# Mutating a minibinder against a Beta/Gamma crystallin

The target is a Beta/Gamma crystallin from Cytophagales.

Target sequence: MISFILTLLIWSWSDSNTSSTQIDPCEIYGKVYIESNPRFAHFRVYEDDSEAFADIIIFEEQNSLYADEVGHWSFVDDRDFADVYIYFEKDRNMADFAVYYTEYASFAGCNR

Starting binder sequence: QSEEELLRIMRREARKYRDPRDAYEAVYNYFKRQAAEQGGDLEAFRRFYRRNRPAFRQVREELEQ

Computed backbone of the complex, before any changes:
């Protein structure tokens, strides 16, 4: 009994020291602002020319009200209205994840 | 059962290419083409891929080693 309590306290302490701010790219949707400086972006993203290597397939919504599920992104001109800030990298090695655009809304979503 | 056969097919298709990127892309597109030929329903491929994501991931990891 005492051993279980000490184990739980240690496990809990380790848990509280772990950063929990990482976001799975397969949970990203909504209003996207394109940053011109990667220092101000939440994510650095590479647009892959192959669907096979995209982590997420994106359907671009023209109306932000429809960007309401994973892979549905609506690009906005005003940073204050955005849900996420993205810098588009030219080099895959500098990016956090890769995307591929689709013309079909039902095709969008996680590809990882 | 079908997972073991799926991995066998994936590895067979991958072995046709030397470059790991070309090999994995060939595996991915093989199944996308199969779904299209069976009904032309791109959503069917998305469902198949999602169901079998661990197998695709495993083969990709093997190729990238």
């Amino acid at each position: 009994m005492i051993s279980f309590i000490l184990t739980l306290l240690i496990w809990s302490w380790s848990d509280s020291n772990t950063s929990s701010t990482q976001i799975d790219p397969c949970e990203i949707y909504g209003k996207v602002y394109i940053e011109s400086n990667p220092r101000f972006a939440h994510f650095r993203v590479y647009e892959d020319d192959s669907e096979a290597f995209a982590d997420i397939i994106i359907f671009e919504e023209q109306n932000s009200l429809y960007a309401d599920e994973v892979g549905h992104w609506s690009f906005v001109d005003d940073r204050d209205f955005a849900d996420v800030y993205i810098y588009f990298e030219k080099d895959r090695n500098m990016a956090d994840f890769a995307v591929y655009y689709t013309e079909y809304a039902s095709f969008a979503g996680c590809n990882r | 059962q079908s997972e073991e056969e799926l991995l066998r097919i994936m590895r067979r298709e991958a072995r046709k290419y030397r470059d790991p990127r070309d090999a994995y892309e060939a595996v991915y597109n093989y199944f996308k083409r199969q779904a299209a030929e069976q009904g032309g329903d791109l959503e069917a491929f998305r469902r198949f891929y999602r169901r079998n994501r661990p197998a695709f991931r495993q083969v990709r990891e093997e190729l990238e080693q």

Every structure here, and every verdict on whether a mutation strengthens binding, weakens it or leaves it alone, comes from computation rather than measurement.

## Variant 1

Problem: What happens when R21, in helix 2 of the binder, becomes methionine?

Solution: R21→M is predicted to bind far worse, so the starting sequence remains the working design. R21 forms salt bridges with the target's D48 and D49 and lies against its F53. Methionine keeps the contact with F53 but has no charge to offer the two aspartates. This suggests that nonpolar contact alone is not enough here, and that the charge pairing supplies much of the arginine's value.

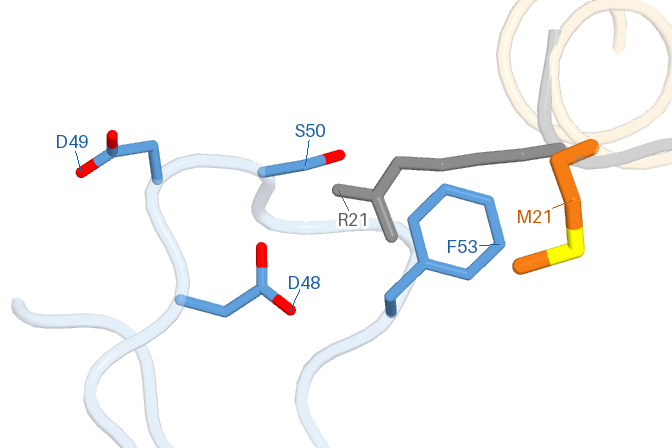
R21→M beside target D48, D49, S50 and F53, with the old side chain in gray, the new one in orange and target residues in blue. Dashes in these pictures mark polar contacts in a single prediction; a bond that most other predictions lack is treated as absent in the text.

## Variant 2

Problem: How does the binder fare with two mutations in helix 2, Y28→F and A36→R?

Solution: Y28→F with A36→R gives a large predicted loss, and neither is kept. Y28 rests against target E51 and A52 and hydrogen-bonds to E51 and N111. Phenylalanine preserves the packing but, lacking the hydroxyl, makes neither bond. Position 36 has no steady contact with the target as alanine or arginine.

The binder also shifts: its R21 loses the salt bridge to target D49, while its E25, E43 and R46 gain contacts with target F53, F107 and E51, respectively. The missing hydroxyl is a plausible cause of the loss, though an effect of A36→R cannot be excluded.

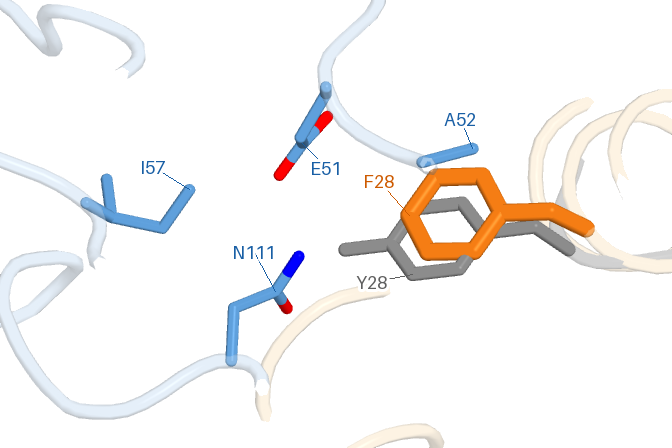
Y28→F with target E51, A52, I57 and N111.

## Variant 3

Problem: What follows from exchanging two binder arginines for hydrophobic residues, R21→F and R46→L?

Solution: Together, R21→F and R46→L are predicted to destabilize the complex severely, and the working design stands. R46, in helix 3, ordinarily touches target F107 and hydrogen-bonds to N111 and to the backbone of F107 and C110. Leucine's side chain cannot make those bonds, nor can phenylalanine replace R21's salt bridges to target D48 and D49. The variant has no reliable bound arrangement, so its contacts are unknown. Losing polar anchors on both helices is a likely explanation, but their shares cannot be separated.

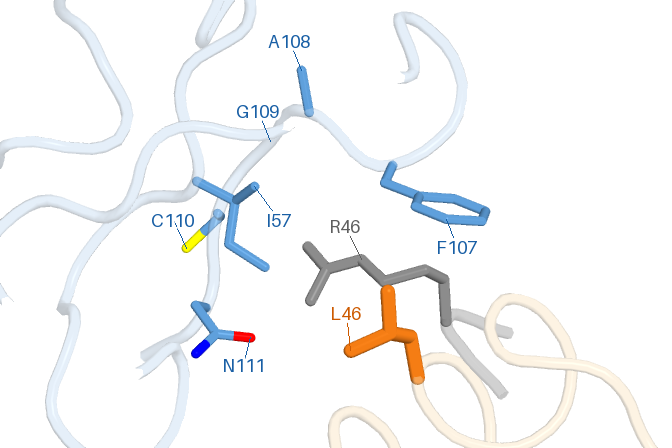
R46→L near target I57 and the stretch from F107 to N111.

## Variant 4

Problem: What do E43→Y and Y49→Q, both in the binder's helix 3, do to the complex?

Solution: With E43→Y and Y49→Q the binder is predicted to bind much worse, and both are dropped. Tyrosine at 43 still touches target S106 but lacks the hydrogen bond that glutamate makes to it. Glutamine at 49 retains the bond to the backbone of target N111 and trades the tyrosine's packing for another hydrogen bond to that residue. The binder settles differently, bringing its Y28 against N111. The lost bond or the added bulk at 43 may be responsible, although neither mutation is tested alone.

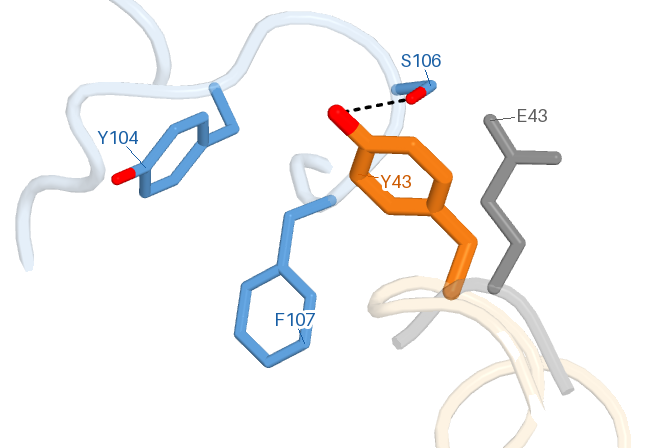
E43→Y with target Y104, S106 and F107, the old binder superimposed on the new pose.

## Variant 5

Problem: How does the binder respond to E25→T in helix 2 and Y49→R in helix 3?

Solution: E25→T with Y49→R brings a predicted gain, and both enter the working design. Threonine keeps the hydrogen bond to target S50. Arginine keeps the bond to the backbone of target N111 and, in place of the ring's packing, adds a further bond to N111. Nearby, binder R50 comes to rest on target R112, while E43 stops packing against S106 and R46 gives up its packing with F107 and its bond to N111.

The pair removes a negative charge and adds a positive one, which may suit a target site containing D48, D49 and E51. Neither mutation can take the credit alone. Glutamine at 49 makes the same kinds of bonds in variant 4, so those bonds do not guarantee a gain.

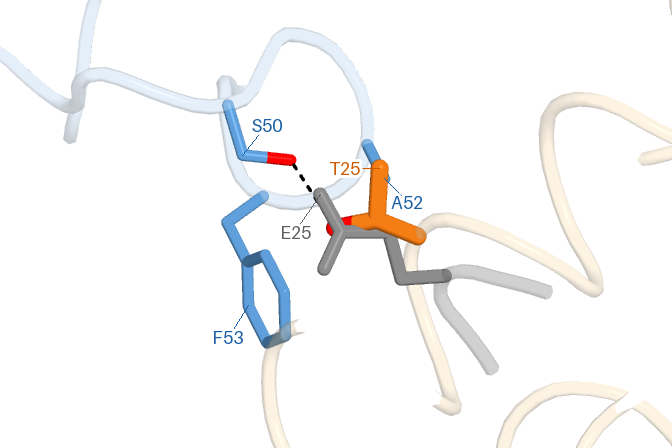
E25→T beside target S50, A52 and F53.

## Variant 6

Problem: What is the effect of E64→R, a charge reversal near the binder's C-terminus?

Solution: E64→R is predicted to bind worse and is set aside. The glutamate, in helix 3, only grazes target F53, and the arginine finds no lasting partner on the target. The contacts do not explain the loss, but it shows that added positive charge is not favored everywhere.

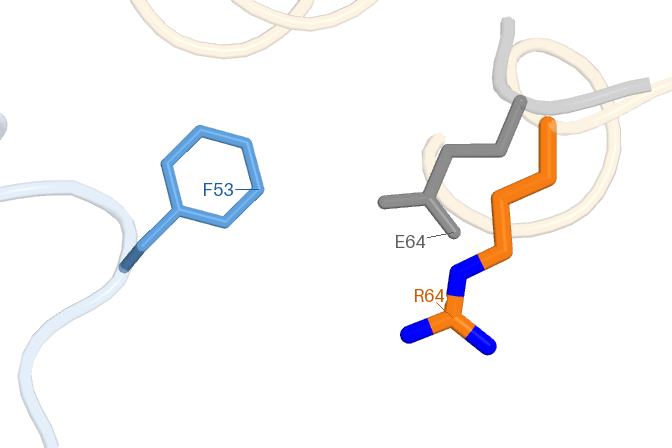
E64→R with target F53.

## Variant 7

Problem: Where do L42→G and R53→L, both in helix 3, leave the binder?

Solution: L42→G with R53→L leaves predicted binding about the same, and the working design is retained. L42 leans on target F107, whereas glycine only brushes S106 and F107. R53's marginal contact with target R112 disappears with leucine, and binder R50 also leaves R112.

Meanwhile, binder K32 gains packing against target E51, and R46 gains a bond to the backbone of A108 and contact with G109. These additions may offset the losses.

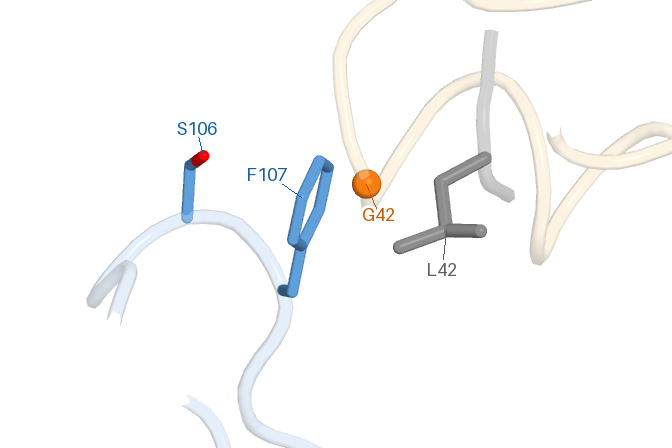
L42→G next to target S106 and F107.

## Variant 8

Problem: What comes of replacing R57, in the binder's helix 3, with glutamine?

Solution: R57→Q is predicted to stabilize the complex, and it joins T25 and R49 in the working design. Neither arginine nor glutamine makes steady contact with the target here, so the contacts offer no explanation. An effect on the binder's own helix or charge distribution is possible, but remains conjecture.

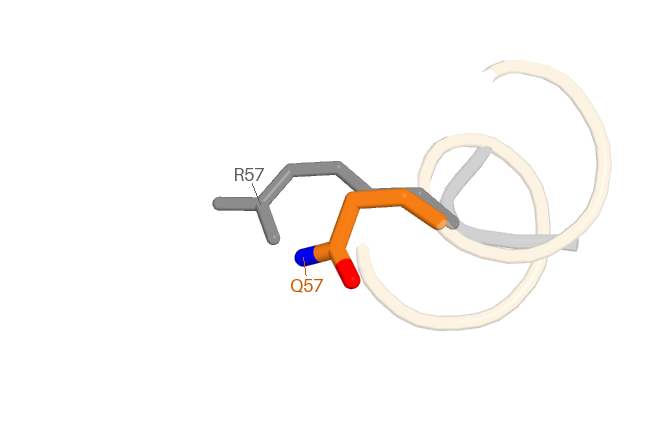
R57→Q, with no target residue near enough to be drawn.

## Variant 9

Problem: How do two asparagines in the binder's helix 2, T25→N and K32→N, perform?

Solution: The result of T25→N and K32→N is a predicted loss, so T25 and K32 stay. Asparagine at 25 still hydrogen-bonds to target S50, as glutamate and threonine do. At 32, the lysine's salt bridge with target E51 vanishes, and the shorter, neutral asparagine makes no steady contact. That missing charge pair is the likelier cause, though the two mutations are not separated.

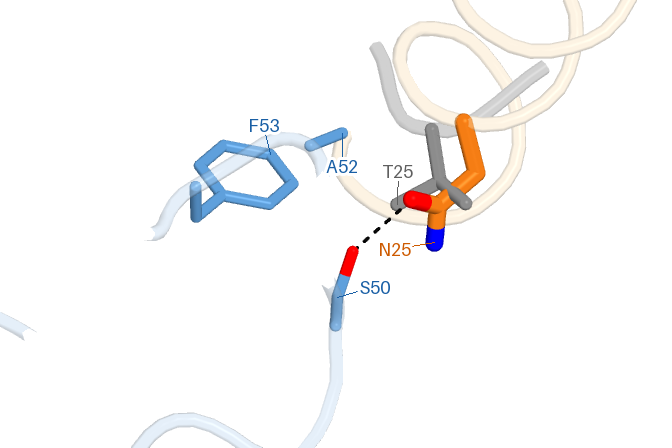
T25→N alongside target S50, A52 and F53.

## Variant 10

Problem: What happens if glutamine takes the place of the binder's Y28?

Solution: Y28→Q produces a large predicted loss and is not adopted. The tyrosine links two stretches of the target, lying against E51 and A52 while bonding to both E51 and N111. With glutamine, the binder cannot be placed on the target with confidence. Glutamine can form hydrogen bonds, but it probably lacks the reach and flat surface that this position needs.

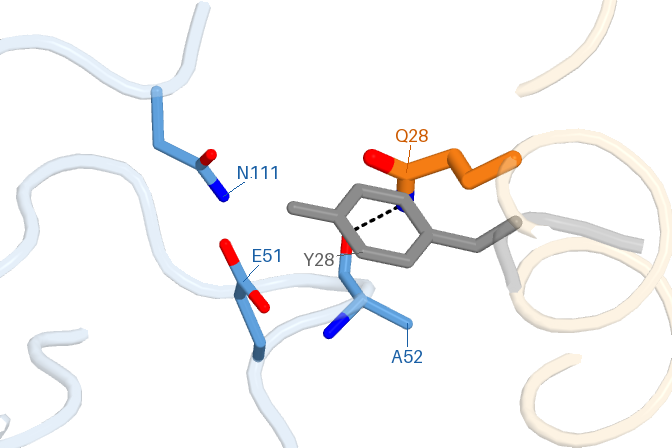
Y28→Q with target E51, A52 and N111.

## Variant 11

Problem: How does methionine compare with arginine at the binder's position 46?

Solution: R46→M is predicted to bind far worse, and R46 remains. In the working design, the arginine hydrogen-bonds to the backbone of target F107 and C110. Methionine instead nestles against F107 and N111, while binder R53 takes over from R50 at target R112, touching it and bonding to its backbone. These new contacts apparently cannot compensate. Backbone carbonyls need hydrogen-bond donors, which arginine's side chain provides and methionine's does not.

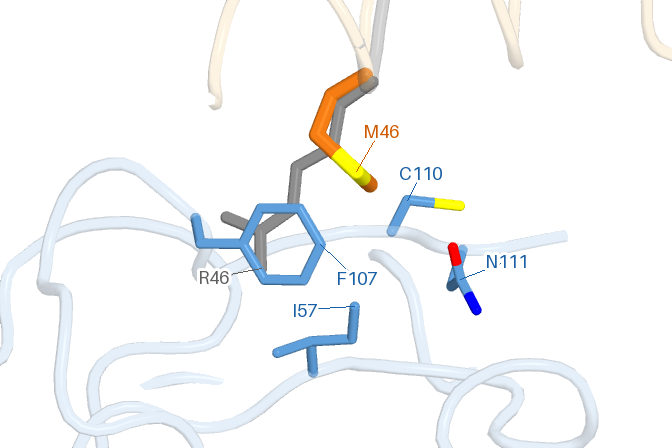
R46→M with target I57, F107, C110 and N111, the old binder overlaid on the new pose.

## Variant 12

Problem: What does Y28→A do in the binder's helix 2?

Solution: Y28→A is predicted to destabilize the complex greatly, leaving the working design unchanged. No dependable pose emerges for this variant. A methyl group cannot make the tyrosine's hydrogen bonds to target E51 and N111 and offers much less surface to E51 and A52, so the mutation presumably removes both roles at once.

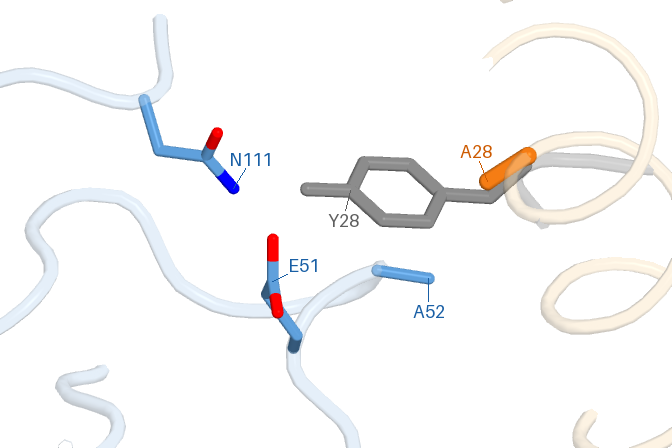
Y28→A near target E51, A52 and N111, the variant placed on the earlier design's pose.

## Variant 13

Problem: How does the binder fare with Y28→K, which puts a positive side chain near target E51?

Solution: Y28→K gives a large predicted loss and is discarded. Lysine could in principle pair with E51, but the modelled binder finds no trustworthy position, so there is no evidence for such a bridge. A flexible, charged chain seems a poor substitute for a rigid ring that covers E51 and A52 and holds a hydroxyl within reach of N111.

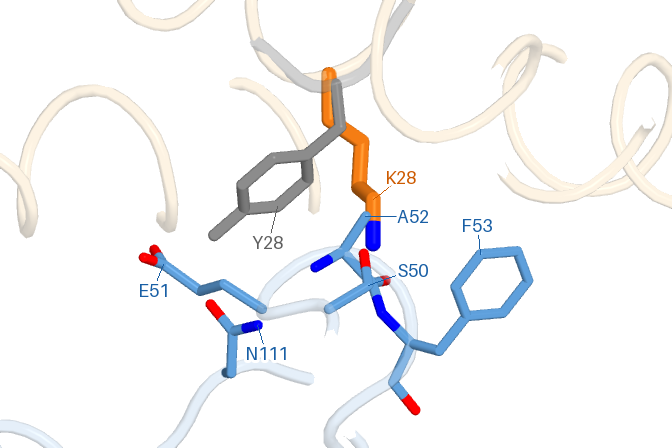
Y28→K with target S50 to F53 and N111, the variant superimposed on the earlier design's pose.

## Variant 14

Problem: What is the outcome of L42→M in the binder's helix 3?

Solution: L42→M is predicted to bind better and is carried into the working design. Both side chains lie against target F107, and the only other contact change is that binder R50 leaves target R112. Methionine is longer and unbranched, so it may fit the aromatic ring more comfortably, but no new contact accounts for the gain.

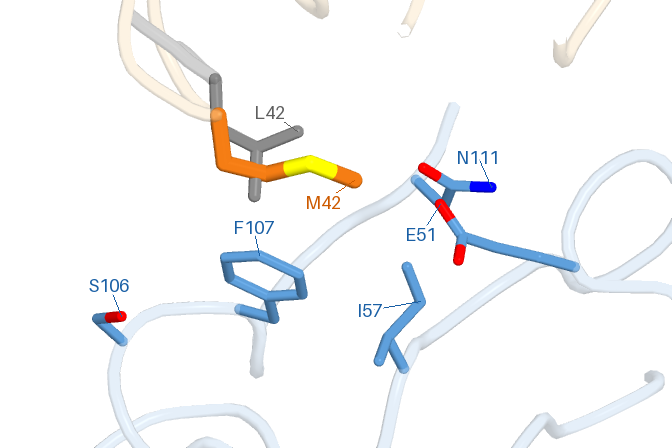
L42→M among target E51, I57, S106, F107 and N111.

## Variant 15

Problem: What happens when the binder's R46 becomes a small, polar serine?

Solution: A predicted loss follows R46→S, so the arginine is kept. At this stage R46 bonds to the backbone of target F107 and C110 and lies along G109 and C110. Serine makes only glancing contact with C110, although binder R49 gains packing against target N111. Serine can donate a hydrogen bond but is probably too short here. Read alongside R46→M, this suggests that the position needs both length and donors.

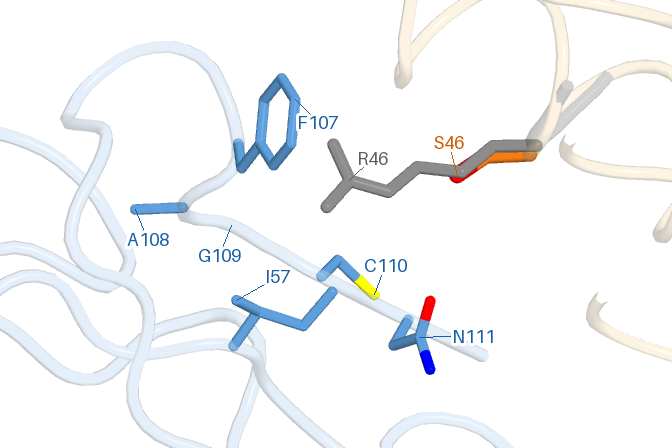
R46→S facing target I57 and F107 through N111.

## Variant 16

Problem: With M42 now in the working design, what does Y28→A do?

Solution: Y28→A is again predicted to bind far worse and is rejected. The tyrosine still holds target E51, A52 and N111 in the working design, and the alanine variant again has no reliable placement. Whatever M42 contributes, it does not appear to lessen the dependence on Y28.

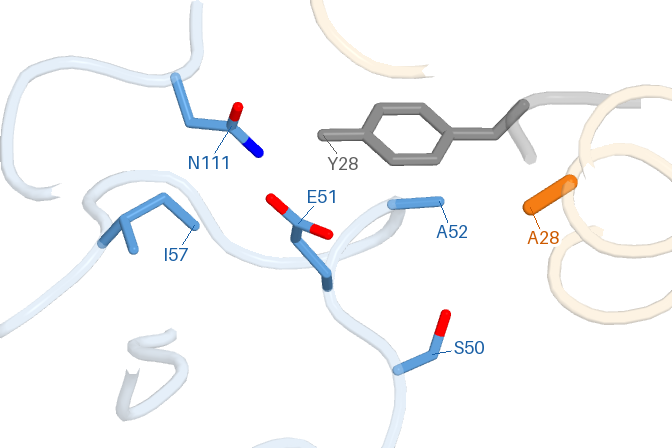
Y28→A with target S50, E51, A52, I57 and N111.

## The final design

The best design is variant 14, which carries E25→T, L42→M, Y49→R and R57→Q. It is predicted to bind far better than the starting binder, and its interface is modelled with confidence.

Final binder sequence: QSEEELLRIMRREARKYRDPRDAYTAVYNYFKRQAAEQGGDMEAFRRFRRRNRPAFQQVREELEQ

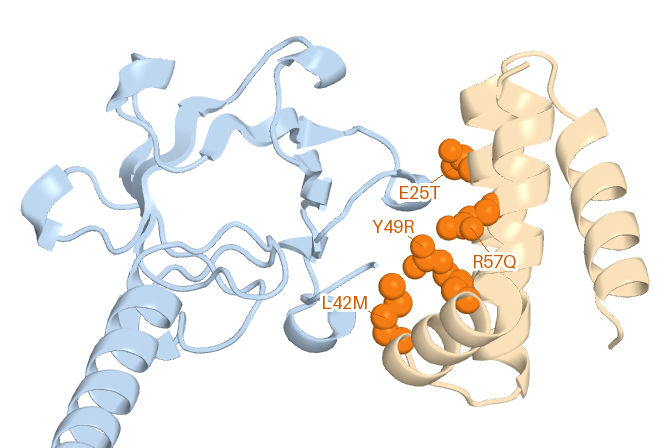
The whole final complex, with the target in pale blue, the binder in pale orange and side chains that differ from the start as orange spheres.

## What this target wants from a binder

On the binder's helix 2, the predictions favor tyrosine at 28, with its ring against target E51 and A52 and its hydroxyl bonded to E51 and N111. They also favor long, positive side chains facing the target's acids: R21 for D48 and D49 and, less certainly, K32 for E51. Binder T25 supplies a hydrogen bond to target S50. Binder Y24 and, from helix 3, R60 rest on target F53, though neither is tested by mutation.

On helix 3, the predictions favor arginine at 46 to reach the backbone of target F107 and C110, and methionine over leucine at 42, against F107. Binder R49 bonds to target N111 and is favored in combination with T25. Glutamine is preferred to arginine at 57 despite making no steady contact.

The predictions argue against replacing Y28, exchanging R21 or R46 for hydrophobic residues, or shortening R46. They also caution against adding positive charge without a partner on the target, as at position 64.